Client: One glutamate on a helix of my target, a carrier domain-containing protein from Lachnospiraceae, is surrounded by side chains from all three CDR loops of my nanobody.

The target is MEQKEIKDMIKEIVCMISGKKMEIVDDMSLFKYINALDAVYVVMEIEKRTGKNLSGKFKNKSDVMTVNGLTKLLL

The starting nanobody is QVQLVESGGGLVQAEGSLRLSCLVSGDIRYVIAMGWYRQAPGKQREFVARIYSSGSLDYADSVRGRFTISKDNSKKTLYLQMGSLQPEDTAVYYCRLKQQQEYWGQGTQVTVSS

Modelled complex:
């Protein structure tokens, strides 16, 4: 699985869920762009598209909610 | 399950053009990326071109400006238009589709003569 493909997918999902076209910075907290409810929907959509289970991968949730953090979990 | 079938390869003279096609069959609701890769004899398979799920495009530096990737969703077909072909473009070209699993076609031979 290629890193660039995962990053593109995450950014597309964030924009889709928020209803806005945005330039998303890979290390920026996604909470700069979306609220907590939207973040749940983003994770659910990632799981649907990839078939990966992300439950329990957010133990501390510190820097995981970035494009880079989610990409690392999906590699 | 997804199946990919490449076509359009062949023998062509340097500076010539070819158009590769990749017919996609099966359930493709959650495609993350589609693309073309190539492998010359004795070399590792290398990236050529990609369409991301967003619709954005990416090219290897060696083909940028000469090759164009596109798709036709109604025909479930991925294309690679290859122009200004050189002998170093000689390889087996593979179609790739990524969703939950990664799928590859059988490959089609492109041979560019001097």
């Amino acid at each position: 699985m290629e890193q660039k493909e995962i990053k593109d997918m995450i950014k597309e999902i964030v924009c889709m869920i928020s209803g806005k076209k945005m330039e998303i910075v890979d290390d920026m907290s996604l909470f700069k762009y979306i609220n907590a409810l939207d973040a749940v929907y983003v994770v659910m959509e990632i799981e649907k598209r990839t078939g990966k289970n992300l439950s329990g991968k957010f133990k501390n949730k510190s820097d995981v909610m970035t494009v880079n953090g989610l990409t690392k979990l999906l590699l | 399950q997804v199946q990919l079938v490449e076509s359009g390869g062949g023998l062509v003279q340097a500076e010539g053009s070819l158009r590769l096609s990749c017919l996609v069959s099966g359930d493709i609701r959650y495609v993350i990326a589609m693309g073309w890769y190539r492998q010359a004899p004795g070399k590792q398979r290398e990236f050529v071109a990609r369409i991301y799920s967003s619709g954005s495009l990416d090219y290897a530096d060696s083909v940028r400006g000469r090759f164009t990737i596109s798709k036709d969703n109604s025909k479930k077909t991925l294309y690679l238009q290859m122009g200004s072909l050189q002998p170093e473009d000689t390889a087996v070209y593979y179609c790739r589709l990524k969703q939950q699993q990664e799928y590859w076609g059988q490959g089609t031979q492109v041979t560019v003569s001097s």

Consultant: That is the target's Glu5, numbering sequentially along each chain. It forms salt bridges with the nanobody's Arg50 and Arg96, while Ile32, Ala33 and Tyr52 lie against it. All structures and binding effects here are computed, and none has been checked by experiment.

Client: What does S53D do in the nanobody's CDR2?

Consultant: It brings a large predicted loss. Ser53 hydrogen bonds to the target's Asp8 and Glu12, whereas the mutant has no reliable pose. A carboxylate between those two acids would probably be repelled.

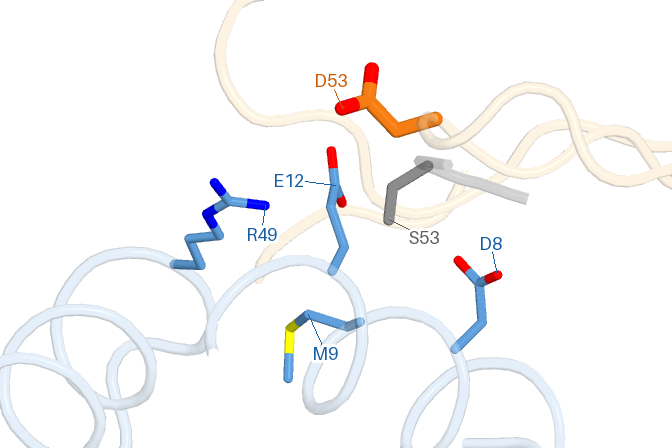
S53D overlaid on the earlier pose near Asp8 and Glu12, with the old side chain gray, the new one orange and target residues blue. Only one of the repeated predictions is pictured each time, with dashes for its possible hydrogen bonds; the text goes by what most predictions agree on, which may be fewer bonds.

Client: And Y52H, next door?

Consultant: That ranks far lower than the start. Tyr52 rests on the target's Lys4, Glu5 and Asp8. The smaller, more polar histidine may cover them poorly, though its placement is too uncertain to tell.

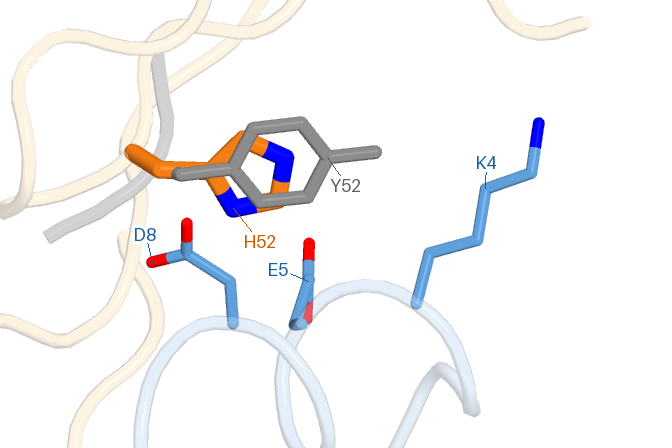
Y52H on the earlier pose, beside the target's Lys4, Glu5 and Asp8.

Client: How about R96K in CDR3?

Consultant: It is predicted to weaken binding greatly. The salt bridge from Arg96 to the target's Glu5 gives way to an unresolved complex. Lysine keeps the charge, so arginine's reach and broad hydrogen-bonding head may be what matter.

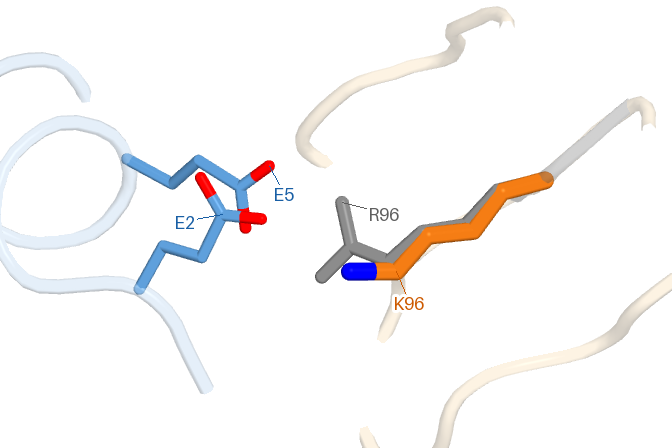
R96K overlaid near the target's Glu2 and Glu5.

Client: What if S54R puts an arginine in CDR2?

Consultant: The mutant is far inferior by the score. Ser54 holds the target's Asp8 through both backbone and side chain, and no dependable pose emerges with arginine. Despite its complementary charge, it may be too bulky so near the helix.

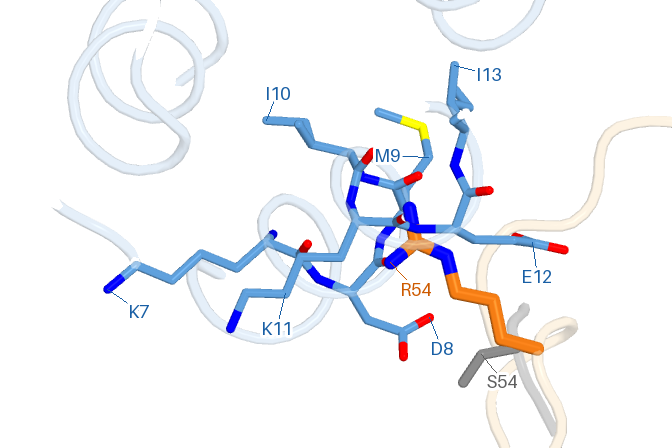
S54R on the earlier pose, with target residues including Asp8 and Glu12.

Client: Next is Y52L/K98S/Q100S.

Consultant: This is a large predicted gain and becomes the best design so far. Leu52 keeps the tyrosine's contacts with the target's Glu5 and Asp8 but leaves Lys4. In CDR3, Lys98 lay against the target's Met1, while Gln100 bonded to the backbone of Lys48 and rested on Thr50 and Gly51; both serines merely graze the surface.

Meanwhile, Ser53 gains the target's Met9 and a hydrogen bond to Arg49, and Ser54 reaches Glu12. Smaller side chains may let CDR2 settle more snugly, but no single substitution can take the credit.

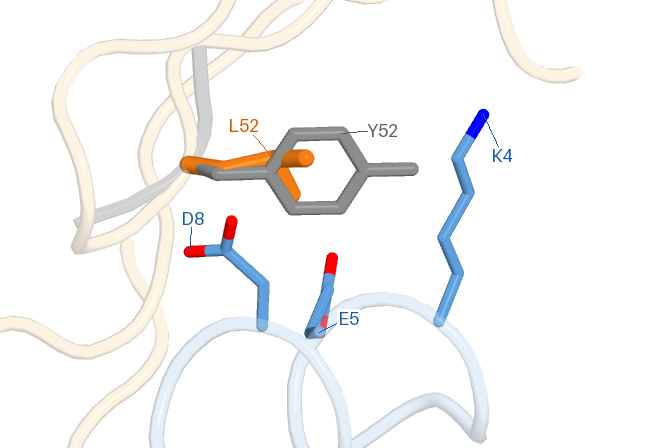
Y52L beside the target's Lys4, Glu5 and Asp8.

Client: Building on that, what about I32V/S54R/D58Q?

Consultant: It is computed to be strongly unfavorable, with no trustworthy pose. Valine shortens CDR1's Ile32, which touches the target's Met1, Glu5 and Met9, and glutamine removes the charge pairing Asp58 with the target's Lys4. S54R was already costly alone, so it could explain the result.

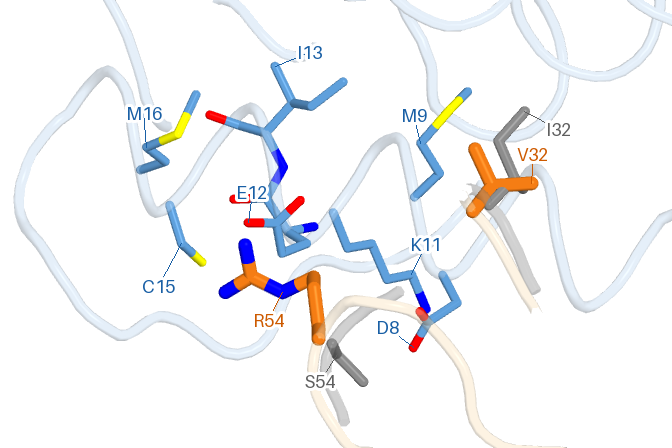
I32V and S54R on the earlier pose, near the target's Asp8, Met9 and Glu12.

Client: How does S54Y/R96F/S100M fare?

Consultant: It ranks far below the best design so far, and its binding mode is unclear. Phenylalanine cannot replace Arg96's salt bridge to the target's Glu5, and tyrosine may crowd Asp8, where Ser54 fits. Methionine's effect at the lightly engaged position 100 cannot be separated out.

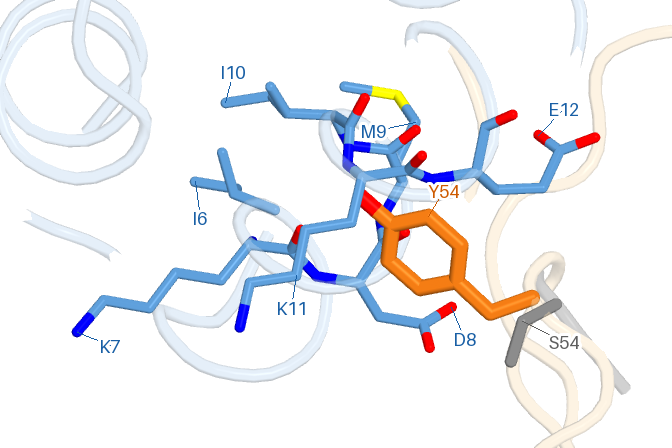
S54Y overlaid near the target's Asp8, Lys11 and Glu12.

Client: And I32T/D58E/S100T?

Consultant: The prediction is a large loss. Thr32 keeps only the target's Met1, dropping Glu5 and Met9. Glu58 preserves the salt bridge to the target's Lys4, and Thr100 settles against Thr50. Ser53 gains a hydrogen bond to the target's Asp8 but loses Met9 and Arg49, and Ser54 leaves Glu12. Thinner hydrophobic packing at position 32 is a plausible cause, though it is not isolated.

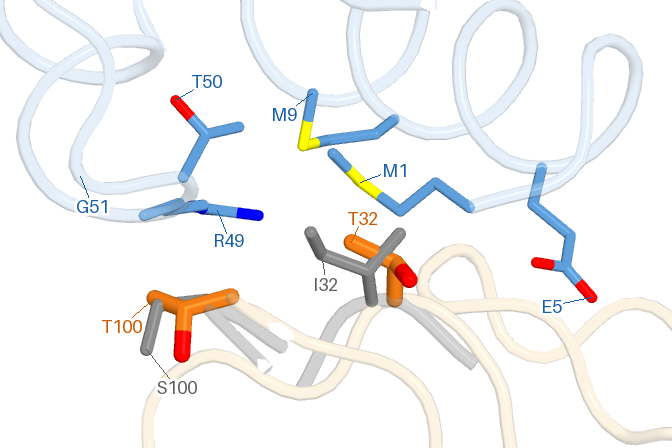
I32T and S100T with the target's Met1, Glu5, Met9 and Thr50.

Client: What happens with Y30W/L52K/R96I?

Consultant: Binding is predicted to weaken sharply, and the model cannot place the nanobody with confidence. CDR1's Tyr30, lying on the target's Lys48 and Arg49, becomes bulkier, and Leu52 gives way to a charged side chain. Isoleucine also rules out Arg96's salt bridge to the target's Glu5, which might be damaging enough.

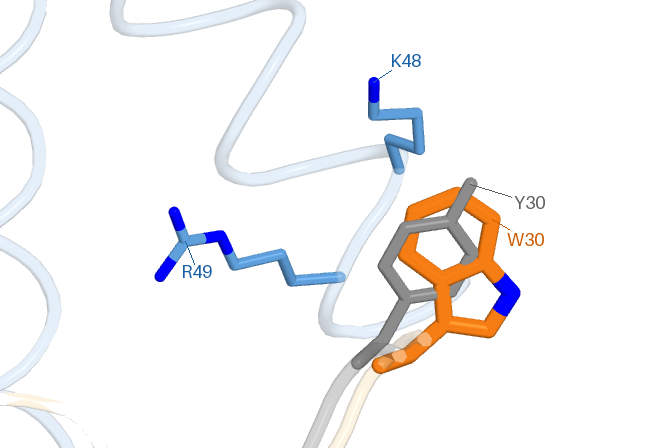
Y30W on the earlier pose, beside the target's Lys48 and Arg49.

Client: Consider I32D/A33G/S54N.

Consultant: By the score it is greatly inferior, and no firm pose is found. Aspartate would put negative charge where Ile32 meets the target's Glu5 and two methionines. Glycine removes the methyl that Ala33 rests on that glutamate, and asparagine may disturb Ser54's bonds to the target's Asp8.

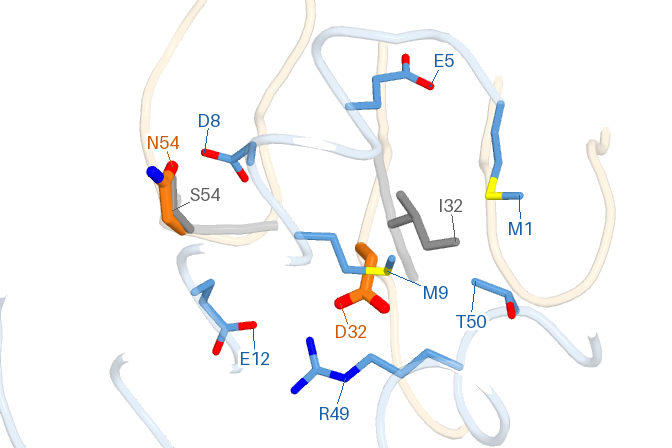
I32D and S54N overlaid near the target's Glu5, Asp8 and Met9.

Client: Then R50K/L52I/S53E, all around CDR2?

Consultant: That combination ranks much lower and lacks a convincing pose. Arg50 bridges the target's Glu2 and Glu5, which lysine may struggle to do at once. Isoleucine changes the branching of the side chain on Glu5 and Asp8, and glutamate replaces Ser53 beside the target's acidic Glu12. Any of these could contribute.

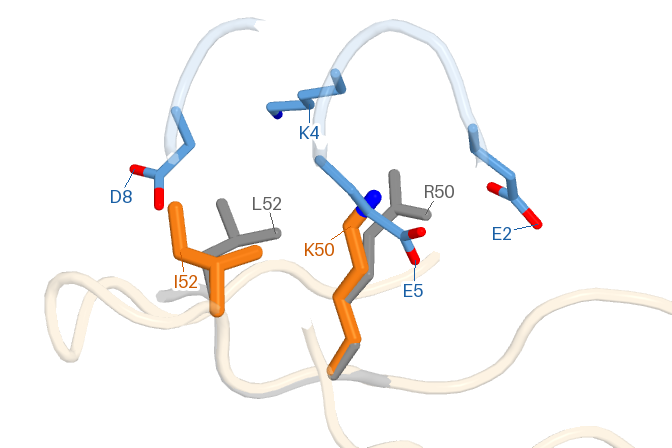
R50K and L52I on the earlier pose, with the target's Glu2, Glu5 and Asp8.

Client: What about L52N/S53R/D58E?

Consultant: It is computed to be highly unfavorable, leaving the new contacts unknown. Asparagine makes Leu52's packing site polar, and arginine may be crowded or repelled where Ser53 bonds to the target's Arg49. Glu58 reached the target's Lys4 in an earlier mutant, making it a less obvious suspect.

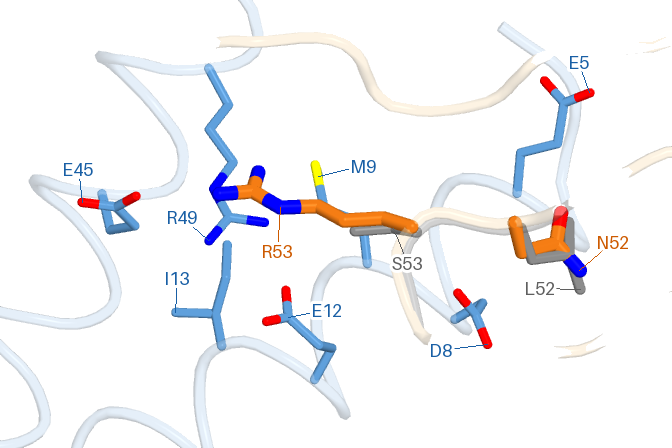
S53R and L52N overlaid near the target's Asp8, Glu12 and Arg49.

Client: And S53G/S54T/S100T?

Consultant: This gives a large predicted loss. Gly53 keeps the backbone bond to the target's Asp8 but forfeits Met9, Glu12 and Arg49. Thr54 retains serine's bonds to the target's Asp8, and Thr100 touches Thr50 and adds a backbone bond with Arg49. The missing Ser53 side chain seems the likeliest cause, although the threonines may share the cost.

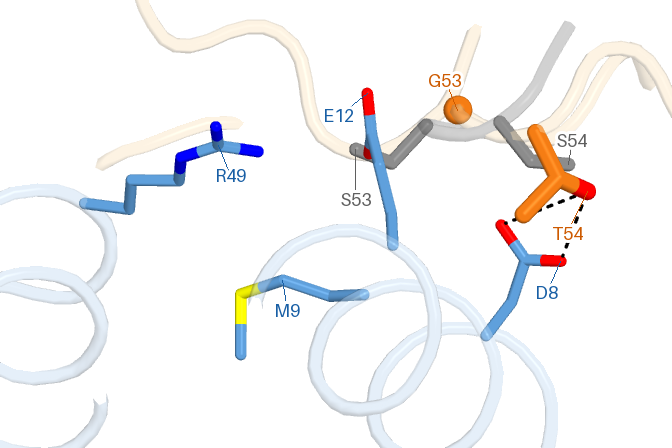
S53G and S54T with the target's Asp8, Met9, Glu12 and Arg49.

Client: What does S53E do alone?

Consultant: It ranks lower, by a plain rather than a large margin. Glu53 keeps the backbone bond to the target's Asp8 and forms a salt bridge with Arg49, while Tyr30 gains a hydrogen bond to the target's Lys48. These apparently do not repay losing serine's contacts with Met9 and Glu12.

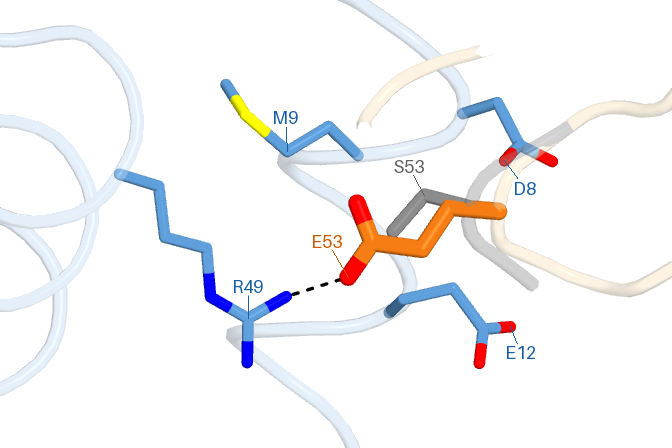
S53E among the target's Asp8, Met9, Glu12 and Arg49.

Client: How about Q101G in CDR3?

Consultant: It is predicted to strengthen binding and becomes the best design so far. Neither glutamine nor glycine makes lasting contact with the target. However, Tyr30 gains a hydrogen bond to the target's Lys48, and Ile32 now reaches Thr50. Glycine's flexibility may let the loops settle differently, but the contacts do not establish how.

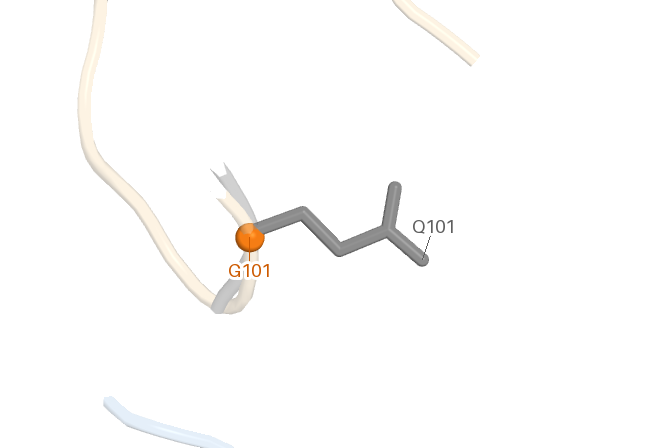
Q101G, with no target residue near enough to be drawn.

Client: From there, what does L52Y/R96K/S100R do?

Consultant: The mutant is far inferior by the score, with no settled pose. It restores the larger tyrosine over the target's Glu5 and Asp8 and puts arginine near the target's Arg49, where Ser100 only brushes the surface. It also repeats R96K, which alone was costly at the Glu5 salt bridge.

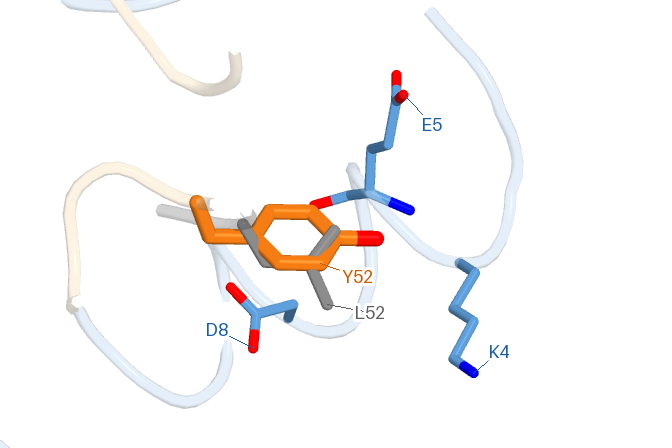
L52Y overlaid beside the target's Lys4, Glu5 and Asp8.

Client: And L52F/R96Y/S98I?

Consultant: A large loss is predicted, and the pose is again uncertain. Tyrosine cannot form Arg96's salt bridge to the target's Glu5. Phenylalanine at 52 and isoleucine at 98 add bulk near that same glutamate, but their separate effects are unknown.

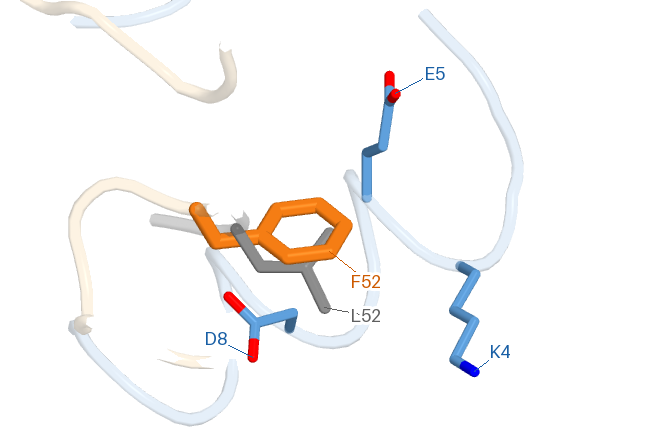
L52F on the earlier pose, near the target's Lys4, Glu5 and Asp8.

Client: Which design comes out best overall?

Consultant: The one carrying Y52L/K98S/Q100S/Q101G. It ranks far higher than the start, with a moderately confident predicted interface.

Its sequence is QVQLVESGGGLVQAEGSLRLSCLVSGDIRYVIAMGWYRQAPGKQREFVARILSSGSLDYADSVRGRFTISKDNSKKTLYLQMGSLQPEDTAVYYCRLSQSGEYWGQGTQVTVSS

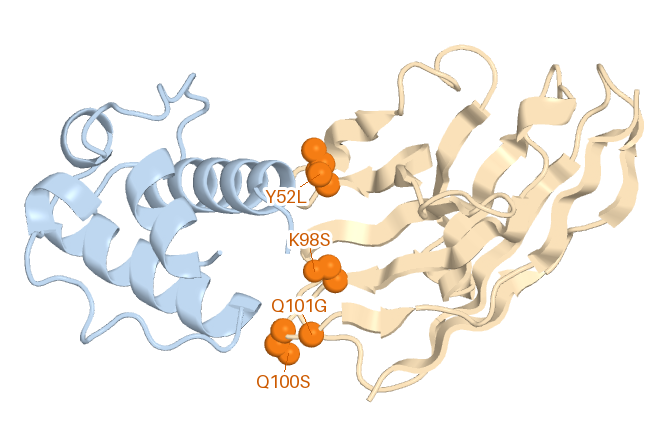
The final complex, with the target pale blue, the nanobody pale orange and the changed side chains as orange spheres.

Client: So what does this target want from a binder?

Consultant: The predictions favor arginines at binder positions 50 and 96 to meet the target's Glu2 and Glu5, with Tyr37 also bonding to Glu2. Every mutant that replaces Arg96 ranks far lower, even with lysine. They also favor small serines at 53 and 54, which together engage the target's Asp8, Met9, Glu12 and Arg49.

Around that polar core, the best design has hydrophobic Ile32 on the target's methionines, Leu52 on Glu5 and Asp8, Tyr30 on Lys48 and Arg49, and acidic Asp58 opposite Lys4, although these are supported only by contacts and combined substitutions. In CDR3, the predictions favor glycine at 101 and, as a set with Leu52, serines at 98 and 100. They argue against acids at 53, bulk at 54, histidine at 52 and, more tentatively, polar residues at 32.